Q: The target is the protein MTH_857: MKYAPLSRDEGRTLVKIARMAIEEHLRGSKNLRLPDDLPDVFRQRRGVFVTLEKKGNLRGCIGYPEPVKPLIDALIEAAISAATGDPRFPPVKPEELDDIDVEVSVLTPPEPLEVESPADYPSLIRVGVDGLIVERGWARGLLLPQVATEWGWDAEEFLCNTCMKAGLPPDCFYDPETRVYRFQAQIFHEDG

The starting binder is a nanobody: DVQLVESGGGLVQAGGSLRLSCAASGFLFQNALVYWGRQAPGKGREWVSGIDSSEIGTAYAKSVKGRFTISRDNAKNTLYLQMNNLKPEDTALYYCARGVDEFAIRLYWGQGTQVTVSS

Computed backbone of the complex, before any changes:
């Protein structure tokens, strides 16, 4: 077992650190000071996304889906990048921070799905629980669990749209060279 | 600023047709996966259709497959929905949406255009 779920308190700590990282960066400080007693799980290599919302609309979102660095380091980098390095938005200004909500999504390592027939893939997908990755050759698409919930998709619709996210036909999972993975995300929001 | 502006809604009799448009600005429309959704009175949001950047990858909700056709014109930054054989249950606020990152973590939504299908 290589990954442990985060507790609610650990998730709150990540969200707080993400906000602190943004605040210190916007002040021009390189002196982010973390608590001395951070949980060991923060040093595990995990994928993470930081999402900033302003009045219910996306304000920035940057993530590192691959578990290639310690969670805490990826979180800090993603938080700062979501605030100031997302090219779809102007950098966050300090006066906006009171209107911004921070969300942190921590990913499990992807698990390949094995089926006897491609028609069986939907039976292995739990809408509202699983995220999906589809890849074939150089093409790769990823959708988080909440996207399927937001759209009210069933499992097949979720898989079809993940194929389209990869730039592949909606039925790409019938191609024997296509790989399908599932993962989960723990999502932590400042108000809950 | 990302903007999605829907038009083409209106009142139509059952069995009729409408064509919706969504004018997009503030992002690279030609590279984006874009969607139509709808919300009927007293119901949650419902995905209707999606189209990828290639214009070939299309997908439809079961309730509209065979009746609705999604298309796009990348030169005009415009998304379309051709709705044929309309039914009273198609009455809804129709809106377009797009993912704002490579992972479609969040969506931008337009304000919507009302479609009302009379019996």
């Amino acid at each position: 077992m290589k990954y442990a779920p985060l507790s609610r308190d650990e998730g709150r700590t990540l969200v707080k650190i993400a906000r602190m990282a943004i605040e210190e960066h916007l002040r021009g400080s390189k002196n982010l000071r973390l608590p001395d007693d951070l949980p060991d799980v923060f040093r595990q290599r995990r994928g993470v996304f930081v999402t900033l919302e302003k009045k219910g609309n996306l304000r920035g979102c940057i993530g590192y889906p691959e578990p290639v660095k310690p969670l805490i380091d990826a979180l800090i980098e993603a938080a700062i990048s979501a605030a100031t390095g997302d090219p779809r938005f102007p950098p966050v200004k300090p006066e906006e921070l009171d209107d911004i909500d921070v969300e942190v999504s921590v990913l499990t390592p992807p698990e390949p799905l094995e089926v006897e027939s491609p028609a069986d893939y939907p039976s292995l997908i739990r809408v509202g629980v699983d995220g999906l990755i589809v890849e074939r050759g150089w093409a790769r698409g990823l959708l988080l669990p909440q996207v399927a919930t937001e759209w009210g998709w069933d499992a097949e619709e979720f898989l079809c749209n993940t194929c389209m996210k990869a730039g592949l036909p909606p039925d790409c999972f019938y191609d024997p060279e296509t790989r399908v993975y599932r993962f989960q995300a723990q999502i932590f929001h400042e108000d809950g | 600023d990302v903007q999605l502006v829907e038009s083409g809604g209106g009142l139509v009799q059952a069995g009729g047709s409408l064509r919706l448009s969504c004018a997009a600005s503030g992002f690279l429309f030609q590279n984006a996966l874009v969607y139509w959704g709808r919300q009927a009175p007293g119901k949650g949001r419902e995905w209707v259709s999606g189209i990828d950047s290639s214009e070939i990858g299309t997908a439809y909700a079961k309730s509209v497959k065979g009746r609705f056709t999604i298309s796009r014109d990348n030169a005009k930054n415009t998304l379309y929905l051709q709705m044929n054989n309309l039914k009273p249950e198609d009455t809804a606020l129709y809106y377009c949406a797009r993912g704002v990152d490579e992972f479609a973590i969040r969506l931008y939504w337009g304000q919507g255009t009302q479609v009302t299908v009379s019996s």

Where do they meet?

A: The nanobody's framework W47 and W109 lie against target W151, and its CDR1 residue L33 against target M164 and K165. CDR3 reaches target F49, E53, L58 and R88. Numbering runs sequentially along each chain, not by an antibody scheme. All structures and binding outcomes here are computed, not measured.

Q: The first trial is D52→V + E102→W. Binder D52 grazes target M164, G167 and L168, and binder E102 has a backbone hydrogen bond with target K165. Does the pair make the binder stick better?

A: No, predicted binding stays roughly where it was, so the starting design remains the reference, meaning the best so far. The valine rests on target M164 and G167, and the tryptophan on target F49, L142 and L144. Lost packing on target W151 may offset these hydrophobic contacts.

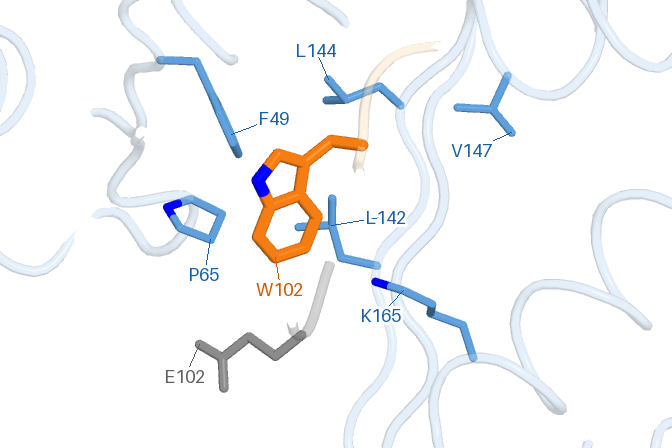
E102→W near target F49, L142 and L144, with the old side chain gray, the new one orange and target residues blue. The close-ups each come from a single predicted structure, whose polar contacts are dashed; a bond that most other predictions lack is treated as absent in the text.

Q: In CDR3, A104 only brushes target L143, V147 and K165. Is A104→G a gain, a loss or a wash?

A: A predicted wash, and it is not kept. Glycine also sits loosely, near target V147 and E150, which suggests the methyl group contributes little.

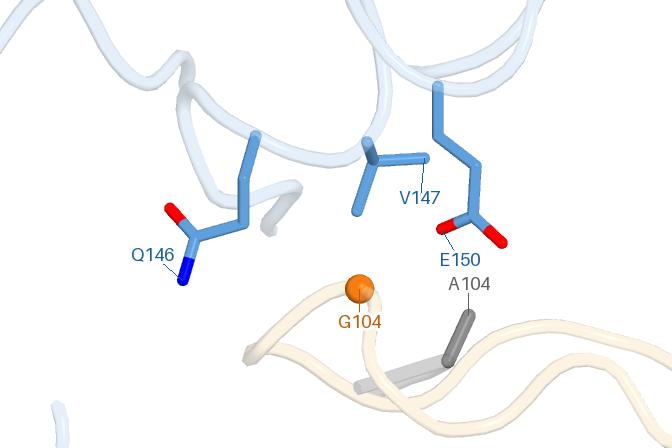
A104→G beside target Q146, V147 and E150.

Q: G57 in CDR2 scarcely reaches target M164 and P170. Does G57→Y improve binding?

A: Yes, in the model, and this becomes the reference. Tyrosine lies along target G167, L168, P169 and P170. Its ring probably covers nonpolar loop surface that glycine, with no side chain, leaves exposed.

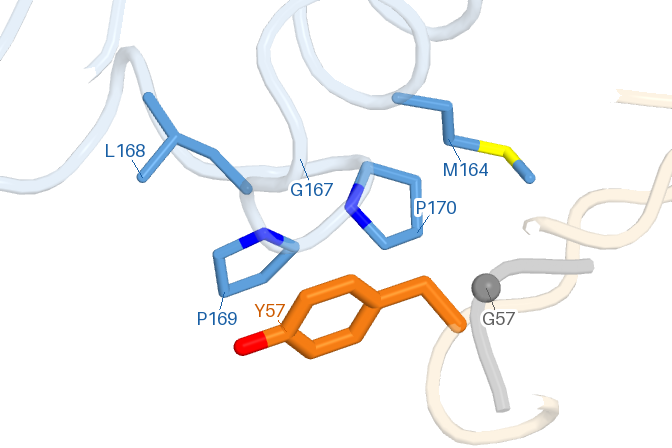
G57→Y with target M164 and the loop from G167 to P170.

Q: In CDR3, G99 has no steady contact, while L107 leans on target E150 and W151. What does G99→D + L107→F do to the strength of the complex?

A: It is predicted to strengthen it, and both mutations carry forward. Aspartate forms a salt bridge with target K165, and phenylalanine sits against target V147 and W151. Binder R106 also gains a salt bridge to target E103. Charge pairing and aromatic packing could each help, but their shares cannot be separated.

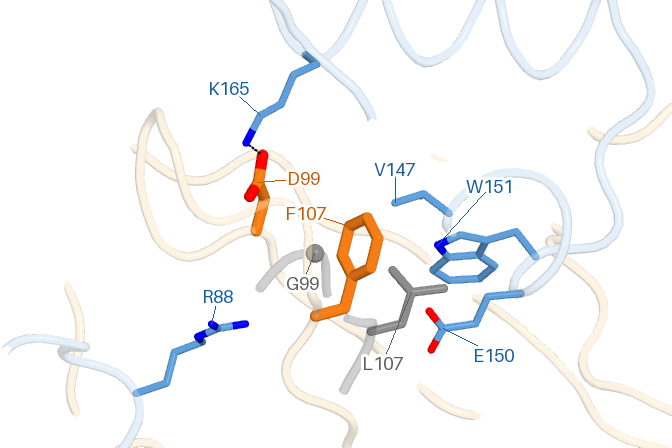
G99→D + L107→F with target V147, W151 and K165.

Q: Binder L33 rests on target M164, and binder A104 now skims target R88 and K165. Is L33→V + A104→G harmful or helpful?

A: Harmful, by the prediction, so the reference stands. The shorter valine hardly reaches target M164, glycine makes only glancing contacts, and binder R45 loses its salt bridge to target E150. Lost reach at 33 is the likelier cause, since A104→G alone is neutral, though on an earlier reference.

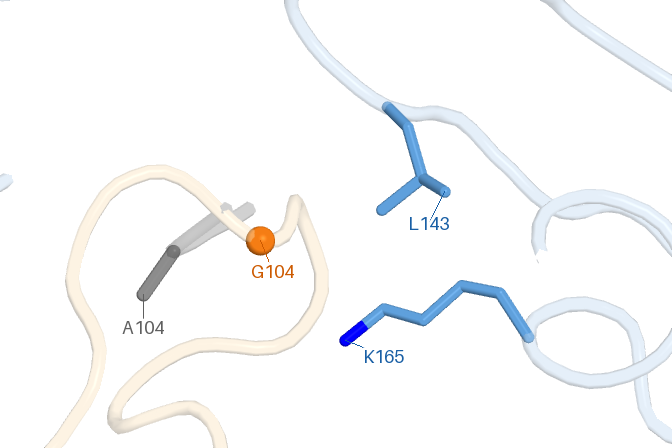
A104→G near target L143 and K165.

Q: L28 in CDR1 has no lasting contact, and V100 in CDR3 lies against target R88. Does L28→T + V100→A tighten the binder's hold?

A: No, modelled binding is about the same, and neither is kept. Threonine stays off the target, while alanine touches target L58 and makes a backbone hydrogen bond with target R88. Valine's extra bulk seems dispensable.

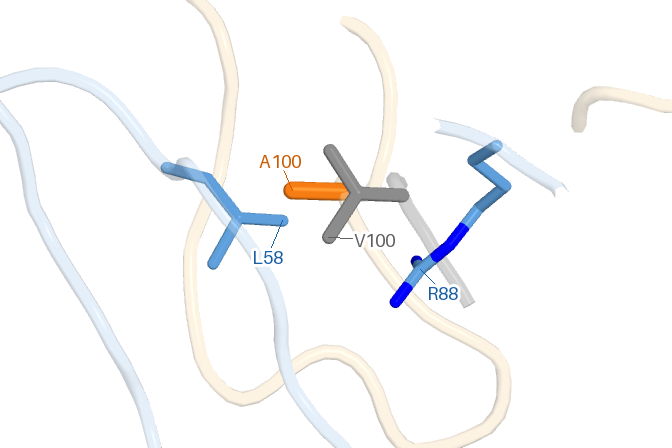
V100→A with target L58 and R88.

Q: S53→D + V100→A changes that same valine on target R88, along with a CDR2 serine that has no steady partner. Gain, loss or wash?

A: A computed wash, leaving the reference unchanged. Alanine again meets target L58 and R88. The aspartate finds no partner, which may be why it adds nothing evident.

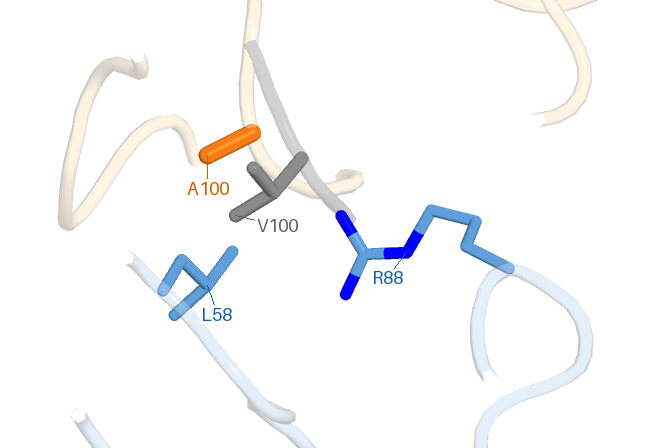
V100→A beside target L58 and R88.

Q: Binder D101 has a backbone hydrogen bond with target K165 but sits near the like charge of target D86. Binder E102 grazes the same lysine. Does D101→Y + E102→A improve binding?

A: No, predicted binding is far worse, and the pair is dropped. Tyrosine keeps the backbone bond and touches target P87, while alanine makes little contact. Binder R106 loses its bridge to target E103, and binder Y57 its packing on target M164. Adding a ring while stripping the neighbouring side chain may reshape CDR3, but neither mutation can be blamed alone.

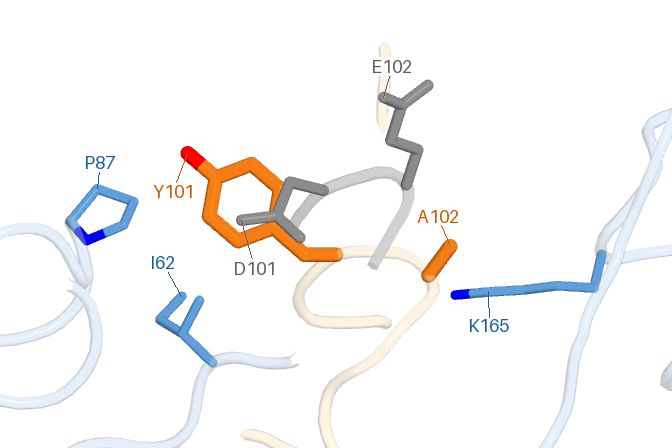
D101→Y + E102→A with target I62, P87 and K165.

Q: Binder Y57 covers target M164, L168, P169 and P170. What does Y57→L do to the strength of the complex?

A: Nothing notable in the model, so tyrosine stays. Leucine covers much the same patch, target M164 and G167 to P169. The position seems to need hydrophobic bulk more than an aromatic ring as such.

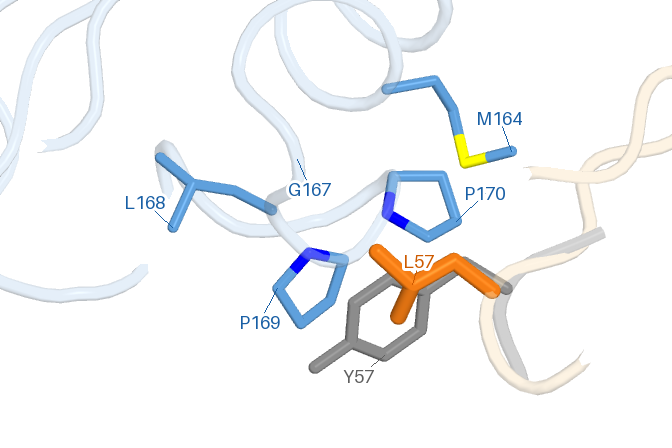
Y57→L against target M164 and G167 to P170.

Q: Binder L33 touches target M164, while binder R106 lies on target T51 and L58 and pairs with target E103. Is L33→I + R106→Y harmful or helpful?

A: Neither, as predicted, and the reference holds. Isoleucine shifts to target K165, and tyrosine settles on target L58, C61 and R88. The ring's packing may make up for the missing salt bridge.

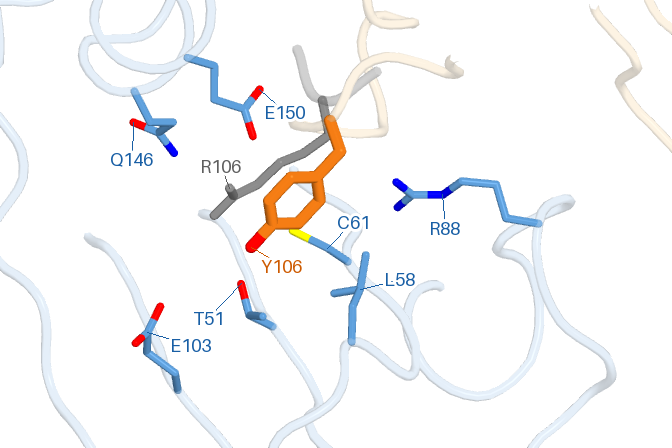
R106→Y among target L58, C61, R88 and E103.

Q: E55 in CDR2 has no steady contact, and I105 in CDR3 nestles against target L143, L144 and V147. Does E55→G + I105→T make the binder stick better?

A: Yes, predicted binding improves, and both join the reference. Glycine makes no contact, and threonine only brushes target C61 and L144, so their own contacts do not explain it. CDR3 may settle differently, as binder F103 gains packing on target L142 and binder E102 a backbone bond with target K165.

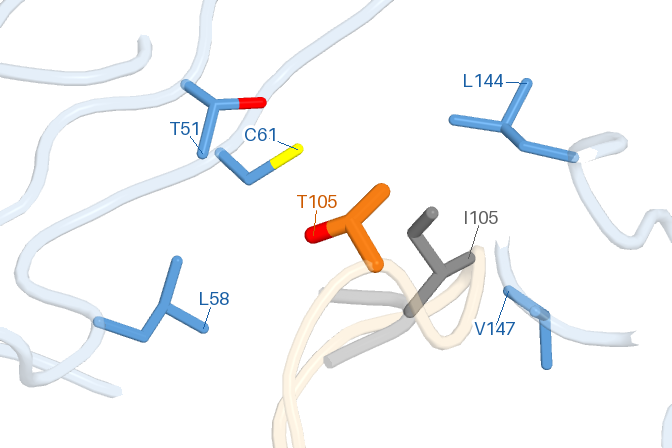
I105→T near target C61, L144 and V147.

Q: Binder T58 skims target M164 and P170, and binder D101 has its backbone bond with target K165. Is T58→E + D101→T a gain, a loss or a wash?

A: A wash in the model, and neither is kept. Glutamate stays peripheral, while threonine retains the bond and touches target C61 and R88. The backbone at 101 may matter more than its charge.

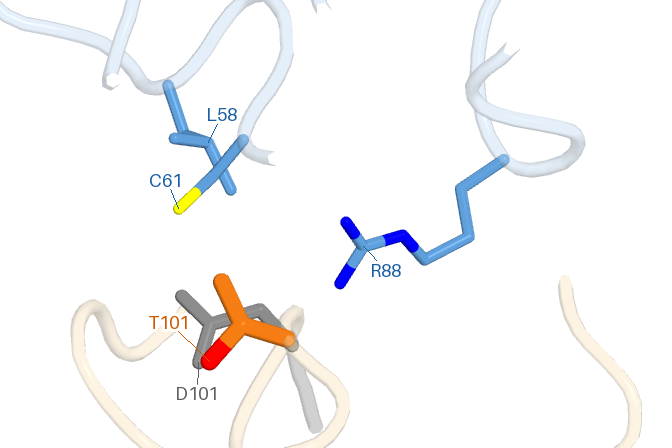
D101→T with target L58, C61 and R88.

Q: Binder L33 now contacts target M164 and K165, while binder T58 still grazes target M164 and P170. Does L33→I + T58→A improve binding?

A: No, it is predicted to be roughly neutral, so the reference stays. Both new residues keep their predecessors' contacts. Isoleucine, being the size of leucine, probably fills the same space.

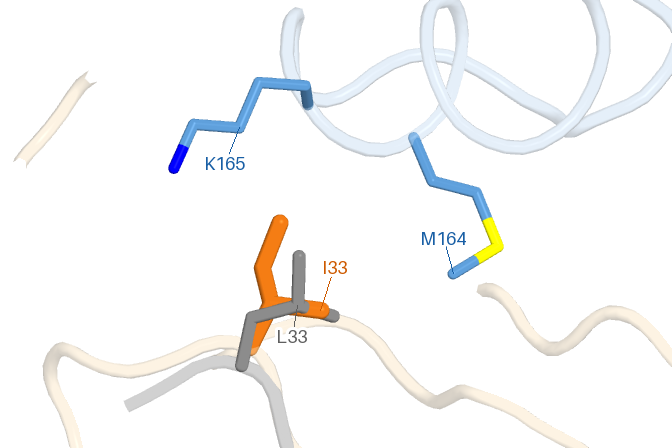
L33→I beside target M164 and K165.

Q: Binder R106 now pairs with target E53 and touches target L58, and binder F107 rests on target V147 and W151. What does R106→Y + F107→Y do to the complex?

A: Nothing notable to its computed strength, and the pair is set aside. Binder Y106 trades the salt bridge for packing on target P87 and R88. Binder Y107 keeps the ring's contacts and adds a hydrogen bond to target W151. The gains and losses may cancel.

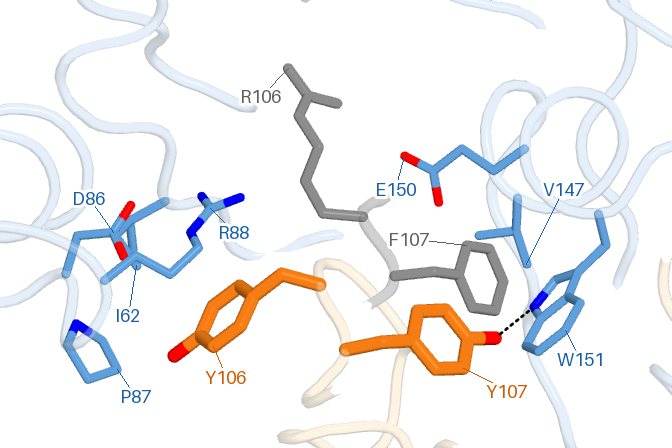
R106→Y + F107→Y with target P87, R88, V147 and W151.

Q: S54 in CDR2 has no steady partner, while binder V100 touches target L58 and has a backbone bond with target R88. Is S54→D + V100→A harmful or helpful?

A: Helpful, the model suggests, and both carry forward. Alanine keeps the backbone bond, aspartate makes no steady contact, and binder W109 gains packing on target E150. The contacts offer no clear explanation. V100→A appears in neutral pairs on an earlier reference, but that does not isolate S54→D as the cause.

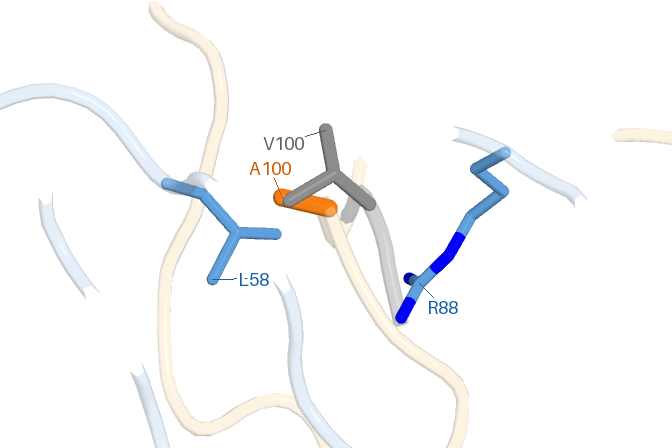
V100→A near target L58 and R88.

Q: Binder R106 forms salt bridges with target E53 and E103, and binder F107 still lies on target V147 and W151. Does R106→H + F107→Y give a better grip?

A: No, predicted binding worsens, and the reference stands. Histidine contacts target L58 and C61 and hydrogen-bonds to target R88, while tyrosine again bonds to target W151. Losing the salt bridges probably costs something. Since the pairs containing R106→Y are neutral, the smaller histidine may compensate less well.

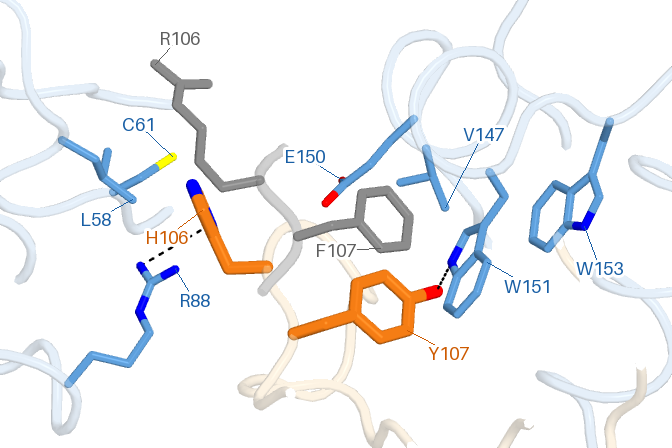
R106→H + F107→Y with target L58, C61, R88 and W151.

Q: Which design comes out best overall?

A: The one carrying S54→D + E55→G + G57→Y + G99→D + V100→A + I105→T + L107→F. It is predicted to bind far better than the start, and its interface is modelled with confidence.

Its sequence is: DVQLVESGGGLVQAGGSLRLSCAASGFLFQNALVYWGRQAPGKGREWVSGIDSDGIYTAYAKSVKGRFTISRDNAKNTLYLQMNNLKPEDTALYYCARDADEFATRFYWGQGTQVTVSS

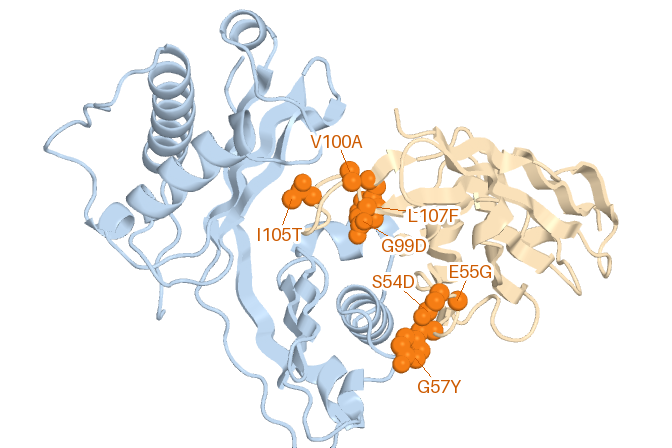
The whole final complex, with the target pale blue, the binder pale orange and side chains that differ from the start as orange spheres.

Q: What does this target want from a binder?

A: The predictions favor aromatic packing around target W151, supplied by binder Y35, W47, F107 and W109. The clearest single lesson is hydrophobic bulk at binder 57, tyrosine or leucine, over target M164 and the loop from G167 to P170. Nearby, binder 33 suits leucine or isoleucine.

They also favor matched charges: binder D99 with target K165, binder R45 with target E150, and binder R106 with target E53 and E103, though tyrosine is tolerated at 106. Binder 100 to 102 hold target R88 and K165 through backbone bonds, with alanine sufficient at 100. Binder F103 covers target F49, and threonine is enough at binder 105.

The combinations to avoid are L33→V + A104→G, R106→H + F107→Y and, above all, D101→Y + E102→A, which brings the largest predicted loss.